Engineer: This site on a putative acetyltransferase from Prochlorococcus marinus mixes exposed hydrophobic side chains with positive charges, so a binder has to cover a greasy surface while accommodating its polar neighbors.

The target sequence is: MKNFKIITHAQGAPGLRIFGIGPNFMPTQGLKKLQELFNNNAFWAQKRTQGDIKVMLANSQVIVTAWENEKLIGFGRATTDKCFRATLWDVIVSNEFRNKGIGKKLLIEIMNSKSINNVEKVYLFSTKSVDFYKSMGFNSTVPQQPLVRNIEKMSIRNRK

The starting minibinder, 88 residues long, is: MSYQGDGVKIIYKKLGKKTFPDPDNPGKTITKNIYKAIVQLTDPDDPDKIVFEKELIVPIKNSNDPDDQDIIDGIEEEVDEEEAEKLQ

Predicted complex (target, then binder):
Amino acid sequence: MKNFKIITHAQGAPGLRIFGIGPNFMPTQGLKKLQELFNNNAFWAQKRTQGDIKVMLANSQVIVTAWENEKLIGFGRATTDKCFRATLWDVIVSNEFRNKGIGKKLLIEIMNSKSINNVEKVYLFSTKSVDFYKSMGFNSTVPQQPLVRNIEKMSIRNRK
Amino acid sequence: MSYQGDGVKIIYKKLGKKTFPDPDNPGKTITKNIYKAIVQLTDPDDPDKIVFEKELIVPIKNSNDPDDQDIIDGIEEEVDEEEAEKLQ
């Protein structure tokens, strides 16, 4: 019987960010495991340093992780002003554990969070998982169109 | 002194000052304030329940009057250094 746990972290995930805390509130090198989860399973999120991941976590209002024992198998986060708009980012399930309902449980936990459950709209951007998100109640934007500006790579994030 | 954020409480007290070699200026020293910090993590579902606690001795860079963020940054740096030593 396979069991997994969903952990809903406090805002900014101080336990995970500072001490690598995972299941049962025990340090388990969770930040390194999160970096590995991104590198191995998220084509859009390659080569994020642990320092950048700490900044990412500290600036996220909702953070959820999924674990099989001490193995990190899923992640999701959201940013929000808590009253009008939220955006989902980096919803990831380990390729080895896909099609077991983990992505759905991560999303449900995010959407039910107190930081999100009273906003007017929740946005996301998806390349390969559009049908999954539509099955969860998301729709294509109409008439809104997303616009993007790429930022030049002389940023502080690229320092050594 | 104390800091309280979402899911975390930090109680800190200045212990004194200590002099270290200055890595940016060989042959010179830098003085840092030394703090004892007790970092308490609380249960997201029960903010009165402490679920993890760690005591650290934290040197604080470049400030005789650090704010709460300086203390938090120092704690994160000290934990990173301790973890790096364990992986040696």

How do they meet?

Analyst: Every structure and binding effect here is computed, and none of these binders has been made or assayed. The binder's strands lay Val8, Val39, Leu41, Val51 and Phe52 across a target patch that includes Pro14, Phe19, Ile21 and Phe25. From the binder's helix, Glu76 and Asp80 form salt bridges with target Arg17 and Lys54, respectively.

Engineer: What happens with L41F, D43Y and F52W?

Analyst: Predicted binding is much weaker, with no reliable placement of the binder. In the parent sequence, Leu41 rests on target Pro14, Gly15 and Ile21, and Phe52 on target Phe19, Ile21 and Pro27; loop residue Asp43 has no steady partner. Larger rings may overcrowd the patch.

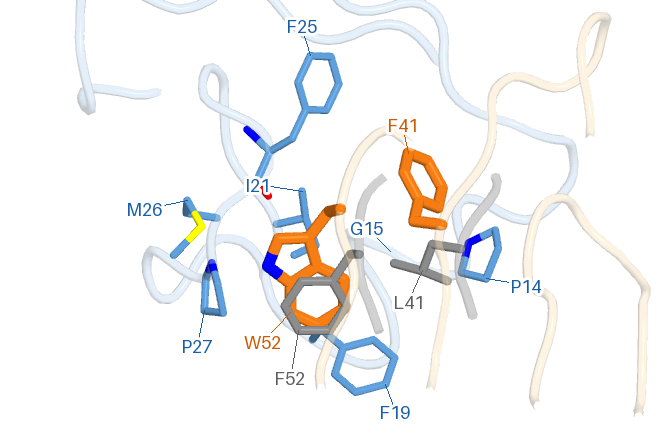
F52W and L41F are shown with old side chains in gray, new ones in orange, and target residues including Pro14, Phe19 and Ile21 in blue. The close-ups each come from a single predicted structure, whose polar contacts are dashed; the description keeps to bonds found in a majority of the models.

Engineer: And F52H, E76K and D80K?

Analyst: This mutant is predicted to bind far more weakly, and its pose is uncertain. Lysines replace the acids facing target Arg17 and Lys54, probably turning attraction into repulsion, while histidine offers the patch a more polar ring.

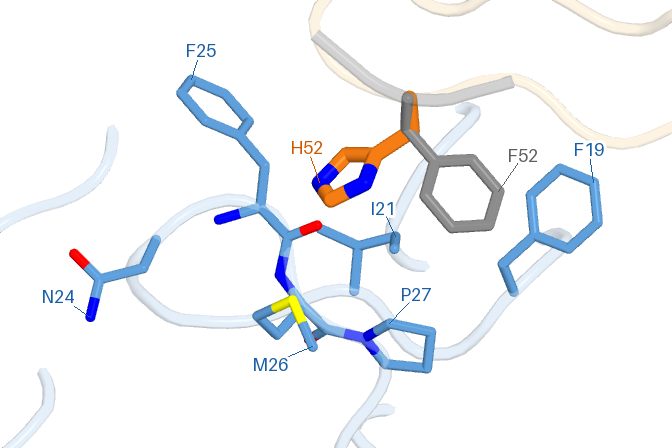
F52H is overlaid on the parent pose near target Phe19, Ile21 and Pro27.

Engineer: What about D6A, L41I and D80T?

Analyst: Much weaker binding is predicted, without a dependable pose. The parent's loop residue Asp6 hydrogen-bonds to the backbone of target Gln11, which an alanine side chain cannot do. Threonine lacks Asp80's charge, and isoleucine branches differently from Leu41; any of these could contribute.

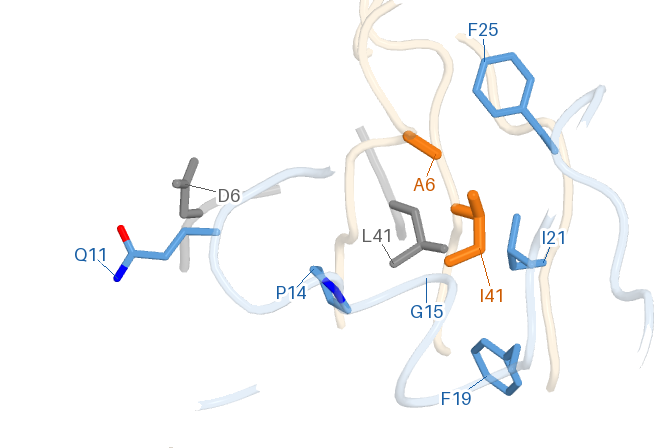
L41I and D6A appear with target Gln11, Pro14 and Ile21.

Engineer: How do G7L, V51M and K54Y fare?

Analyst: Predicted binding weakens sharply, and no clear pose emerges. In the parent, Gly7 grazes target Ala10 and Pro14, Val51 meets target Phe25, and the binder's own Lys54 lies against target Phe19. The loop may need glycine's flexibility, or tyrosine may fit poorly.

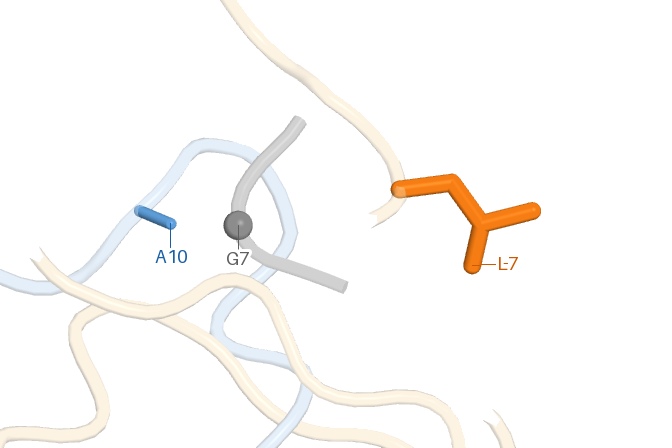
G7L is superimposed on the parent pose beside target Ala10.

Engineer: What do V51Y and L87T do?

Analyst: They make predicted binding far weaker and leave the pose unresolved. Binder Leu87, on the helix, has no lasting target contact, so tyrosine crowding target Phe25 is plausible, though threonine could also unsettle the helix.

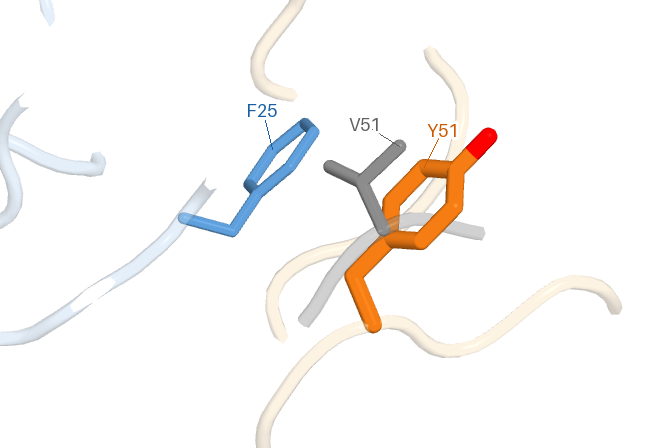
V51Y is shown with target Phe25.

Engineer: And V8L, I34V and V51M?

Analyst: Predicted binding is stronger, and this becomes the parent sequence. Binder Leu8 keeps valine's contact with target Pro14 and also reaches Ile18. Binder Met51 still meets target Phe25, and strand position 34 stays out of the interface. Leucine's longer reach is a likely explanation, though it is not isolated.

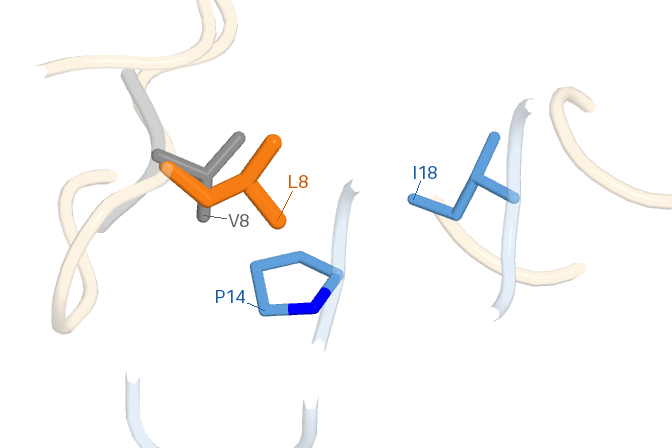
V8L appears beside target Pro14 and Ile18.

Engineer: From that parent, what about D6E and M51L?

Analyst: Binding is predicted to be much weaker, with no trustworthy pose. Glutamate keeps the charge but may overshoot the backbone of target Gln11, and branched leucine may fit target Phe25 less well than flexible methionine.

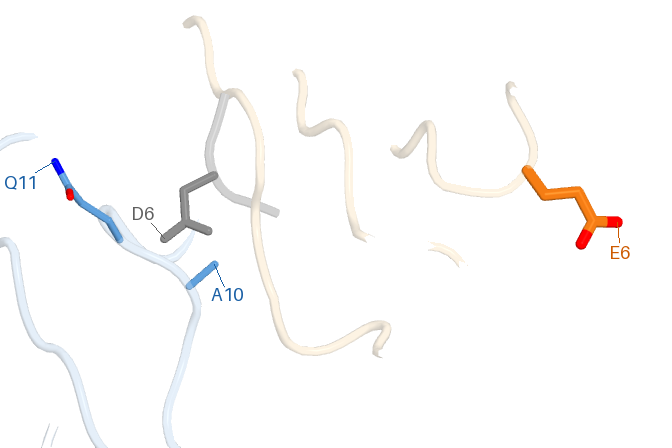
D6E is laid onto the parent pose near target Ala10 and Gln11.

Engineer: What comes of K54R, Q69D and E81K?

Analyst: Stronger predicted binding makes this the new parent sequence. Binder Arg54 lies on target Phe19 as lysine did, and binder Phe52 gains contact with target Phe25. Helix positions 69 and 81 have no steady partners before or after. Packing may improve across the strand, but no single change can take the credit.

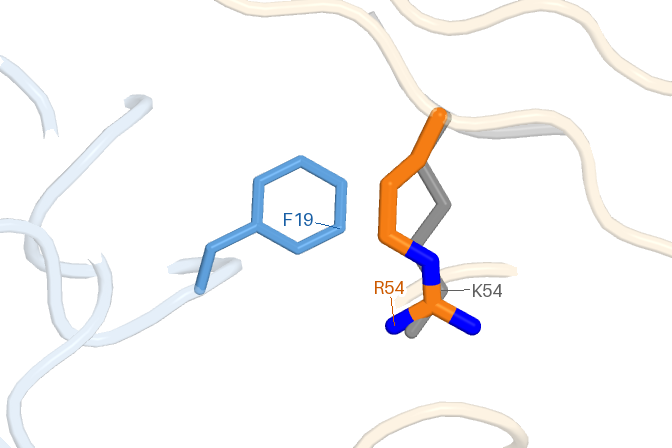
K54R is shown beside target Phe19.

Engineer: How about D6R and E83L?

Analyst: Predicted binding is weaker, so neither is kept. Binder Arg6 only brushes target Ala10, Gln11 and Lys114, without aspartate's hydrogen bond. Helix position 83 gives up a faint contact with target Gln29, and binder Leu41 loses target Ile21, suggesting that the loosening spreads.

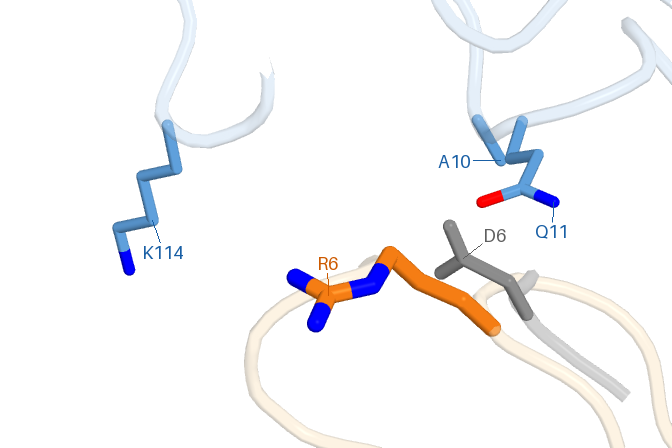
D6R appears with target Ala10, Gln11 and Lys114.

Engineer: And G7F, L41S and F52M?

Analyst: The prediction is far weaker binding in a different pose. Binder Leu41 and Phe52 cover much of the patch in the parent, whereas Ser41 retains only target Phe25, and Met52 meets target Asn24 and Phe25. Binder Phe7 merely skims target Ala10. Lost hydrophobic coverage probably matters.

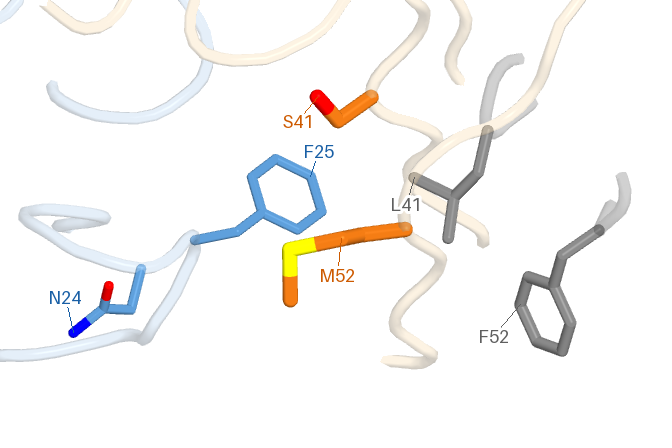
F52M and L41S are shown near target Asn24 and Phe25, with the parent laid onto the mutant's pose.

Engineer: What follows from L41Y, E76W and D80E?

Analyst: Modelled binding is much weaker, and the binder finds no settled position. Tyrosine may be too bulky near target Gly15, tryptophan cannot form a salt bridge with target Arg17, and glutamate lengthens the acid paired with target Lys54.

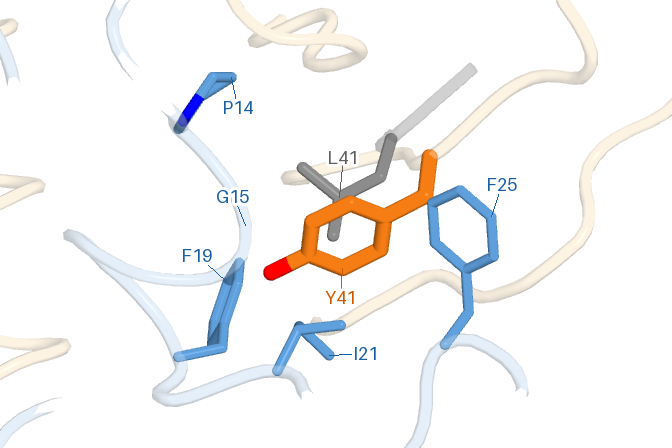
L41Y is overlaid on the parent pose by target Pro14, Gly15 and Ile21.

Engineer: What about G7P, F52H and R54E?

Analyst: Far weaker binding is expected, with no credible pose. Proline restricts the binder's loop, histidine makes its central ring more polar, and glutamate puts negative charge where arginine lies on target Phe19. Their effects cannot be separated.

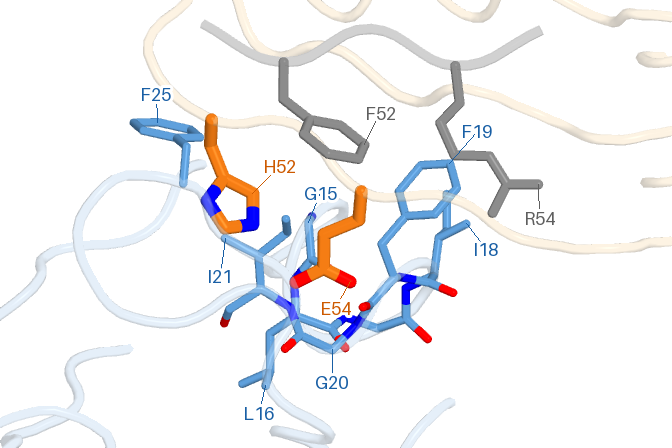
F52H and R54E are placed on the parent pose near target Phe19, Ile21 and Phe25.

Engineer: And D6E, K32I and M51W?

Analyst: Predicted binding is again much weaker, and the placement is unclear. Binder Lys32, on a strand, has no steady partner, while tryptophan may crowd target Phe25. Both D6E mutants fare badly, hinting that length matters beside target Gln11, but both also replace binder Met51.

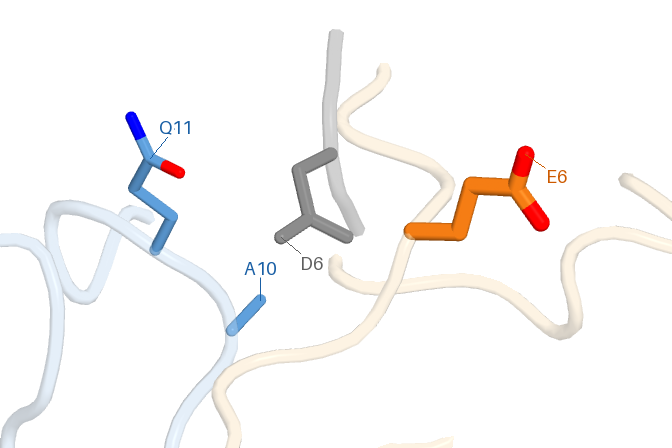
D6E is superimposed on the parent pose with target Ala10 and Gln11.

Engineer: How do D6N, L41M and F52V compare?

Analyst: They give far weaker predicted binding and no reliable pose. Asparagine removes the charge near target Gln11, methionine alters the shape against target Ile21, and valine probably cannot span target Phe19 to Pro27 as phenylalanine does.

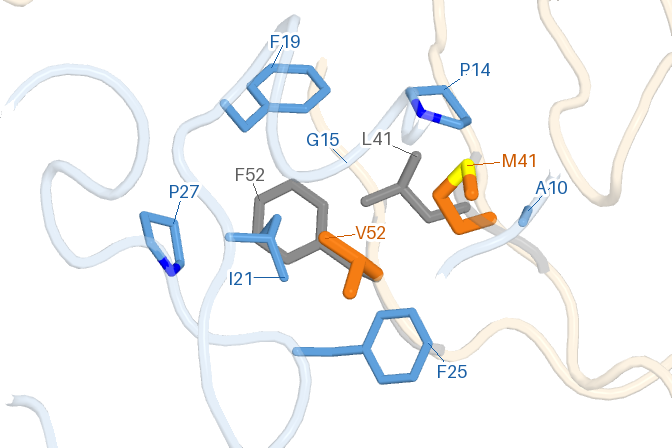
L41M and F52V are laid onto the parent pose near target Phe19, Ile21 and Pro27.

Engineer: What happens with I71L and E78Q?

Analyst: The mutant is predicted to bind more strongly and becomes the parent sequence. Neither helix position holds a steady target contact before or after, so the contacts do not explain the gain.

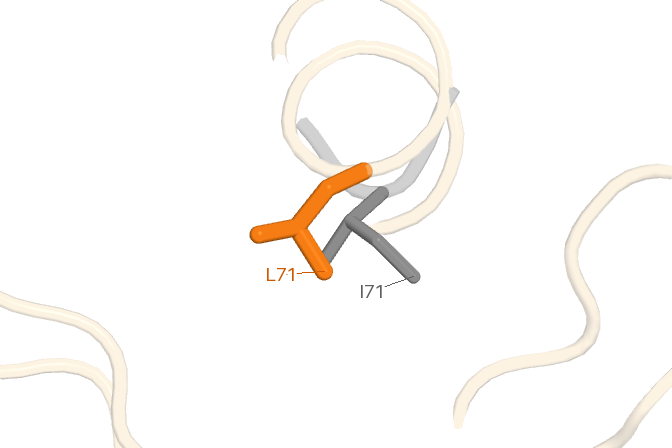
I71L is shown with no target residue near enough to draw.

Engineer: And L41E, T42S and E76S?

Analyst: Predicted binding becomes much weaker, with the pose undetermined. In this parent, Leu41 covers target Gly15, Phe19, Ile21 and Phe25, where burying a charge is probably costly. Binder Thr42 only grazes target Phe25, but serine at position 76 removes the acid paired with target Arg17.

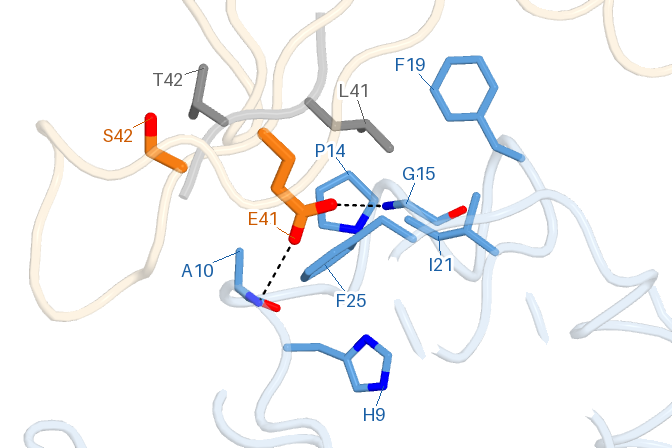
L41E and T42S appear with target Gly15, Phe19, Ile21 and Phe25.

Engineer: What about L8K, F52A and E76R?

Analyst: Computed binding is far weaker, without a convincing pose. Lysine brings charge to the binder's contact with target Pro14 and Ile18, alanine removes the central ring, and arginine probably repels target Arg17.

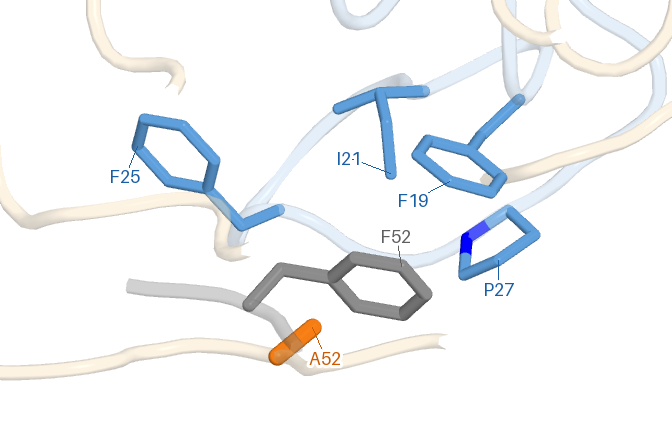
F52A is overlaid on the parent pose beside target Phe19, Ile21, Phe25 and Pro27.

Engineer: And L8I, V39Y and D80E?

Analyst: Much weaker binding is predicted. Binder Ile8 keeps target Pro14 but loses Ile18, while binder Tyr39 still meets target Phe19. The acid at position 80 switches from target Lys54 to Arg17 and Ile18, and binder Glu76 loses its salt bridge. Packing also disappears between binder Asp6 and target Gln11, and between binder Leu41 and target Ile21. The longer acid may compete with Glu76, or tyrosine may shift the fit.

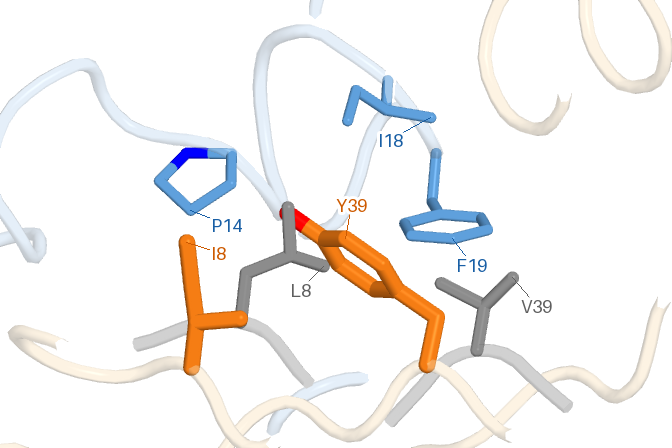
V39Y and L8I are shown with target Pro14, Ile18 and Phe19.

Engineer: Which design comes out best overall?

Analyst: The one carrying V8L, I34V, V51M, K54R, Q69D, I71L, E78Q and E81K. Its predicted binding is far stronger than the starting design's, and its interface is modelled with confidence.

Its sequence is: MSYQGDGLKIIYKKLGKKTFPDPDNPGKTITKNVYKAIVQLTDPDDPDKIMFERELIVPIKNSNDPDDDDLIDGIEEQVDKEEAEKLQ

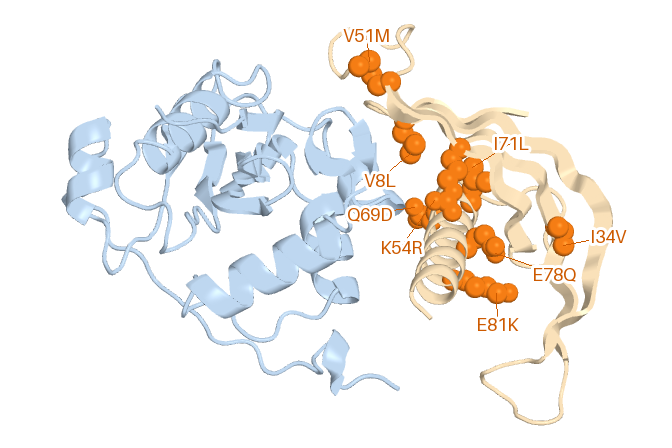
The whole final complex shows the target in pale blue and the binder in pale orange, with side chains that differ from the start as orange spheres.

Engineer: What does this target want from a binder?

Analyst: The predictions favor a closely fitted hydrophobic center, with binder Leu41 and Phe52 over target Phe19, Ile21 and Phe25. Around it, they favor binder Leu8 reaching target Pro14 and Ile18, flexible Met51 on target Phe25, and compact Val39 and Val79 plus long-chained Arg54 against target Phe19. At the rim, they favor three binder acids: Asp6 at the backbone of target Gln11, Glu76 at target Arg17, and Asp80 at target Lys54.

They disfavor mutants that resize or add polarity to the central pair, put large rings at binder positions 39 or 51, replace Gly7, or neutralize, reverse or lengthen the rim acids. Because every mutant combines changes, each preference for a single position remains an inference.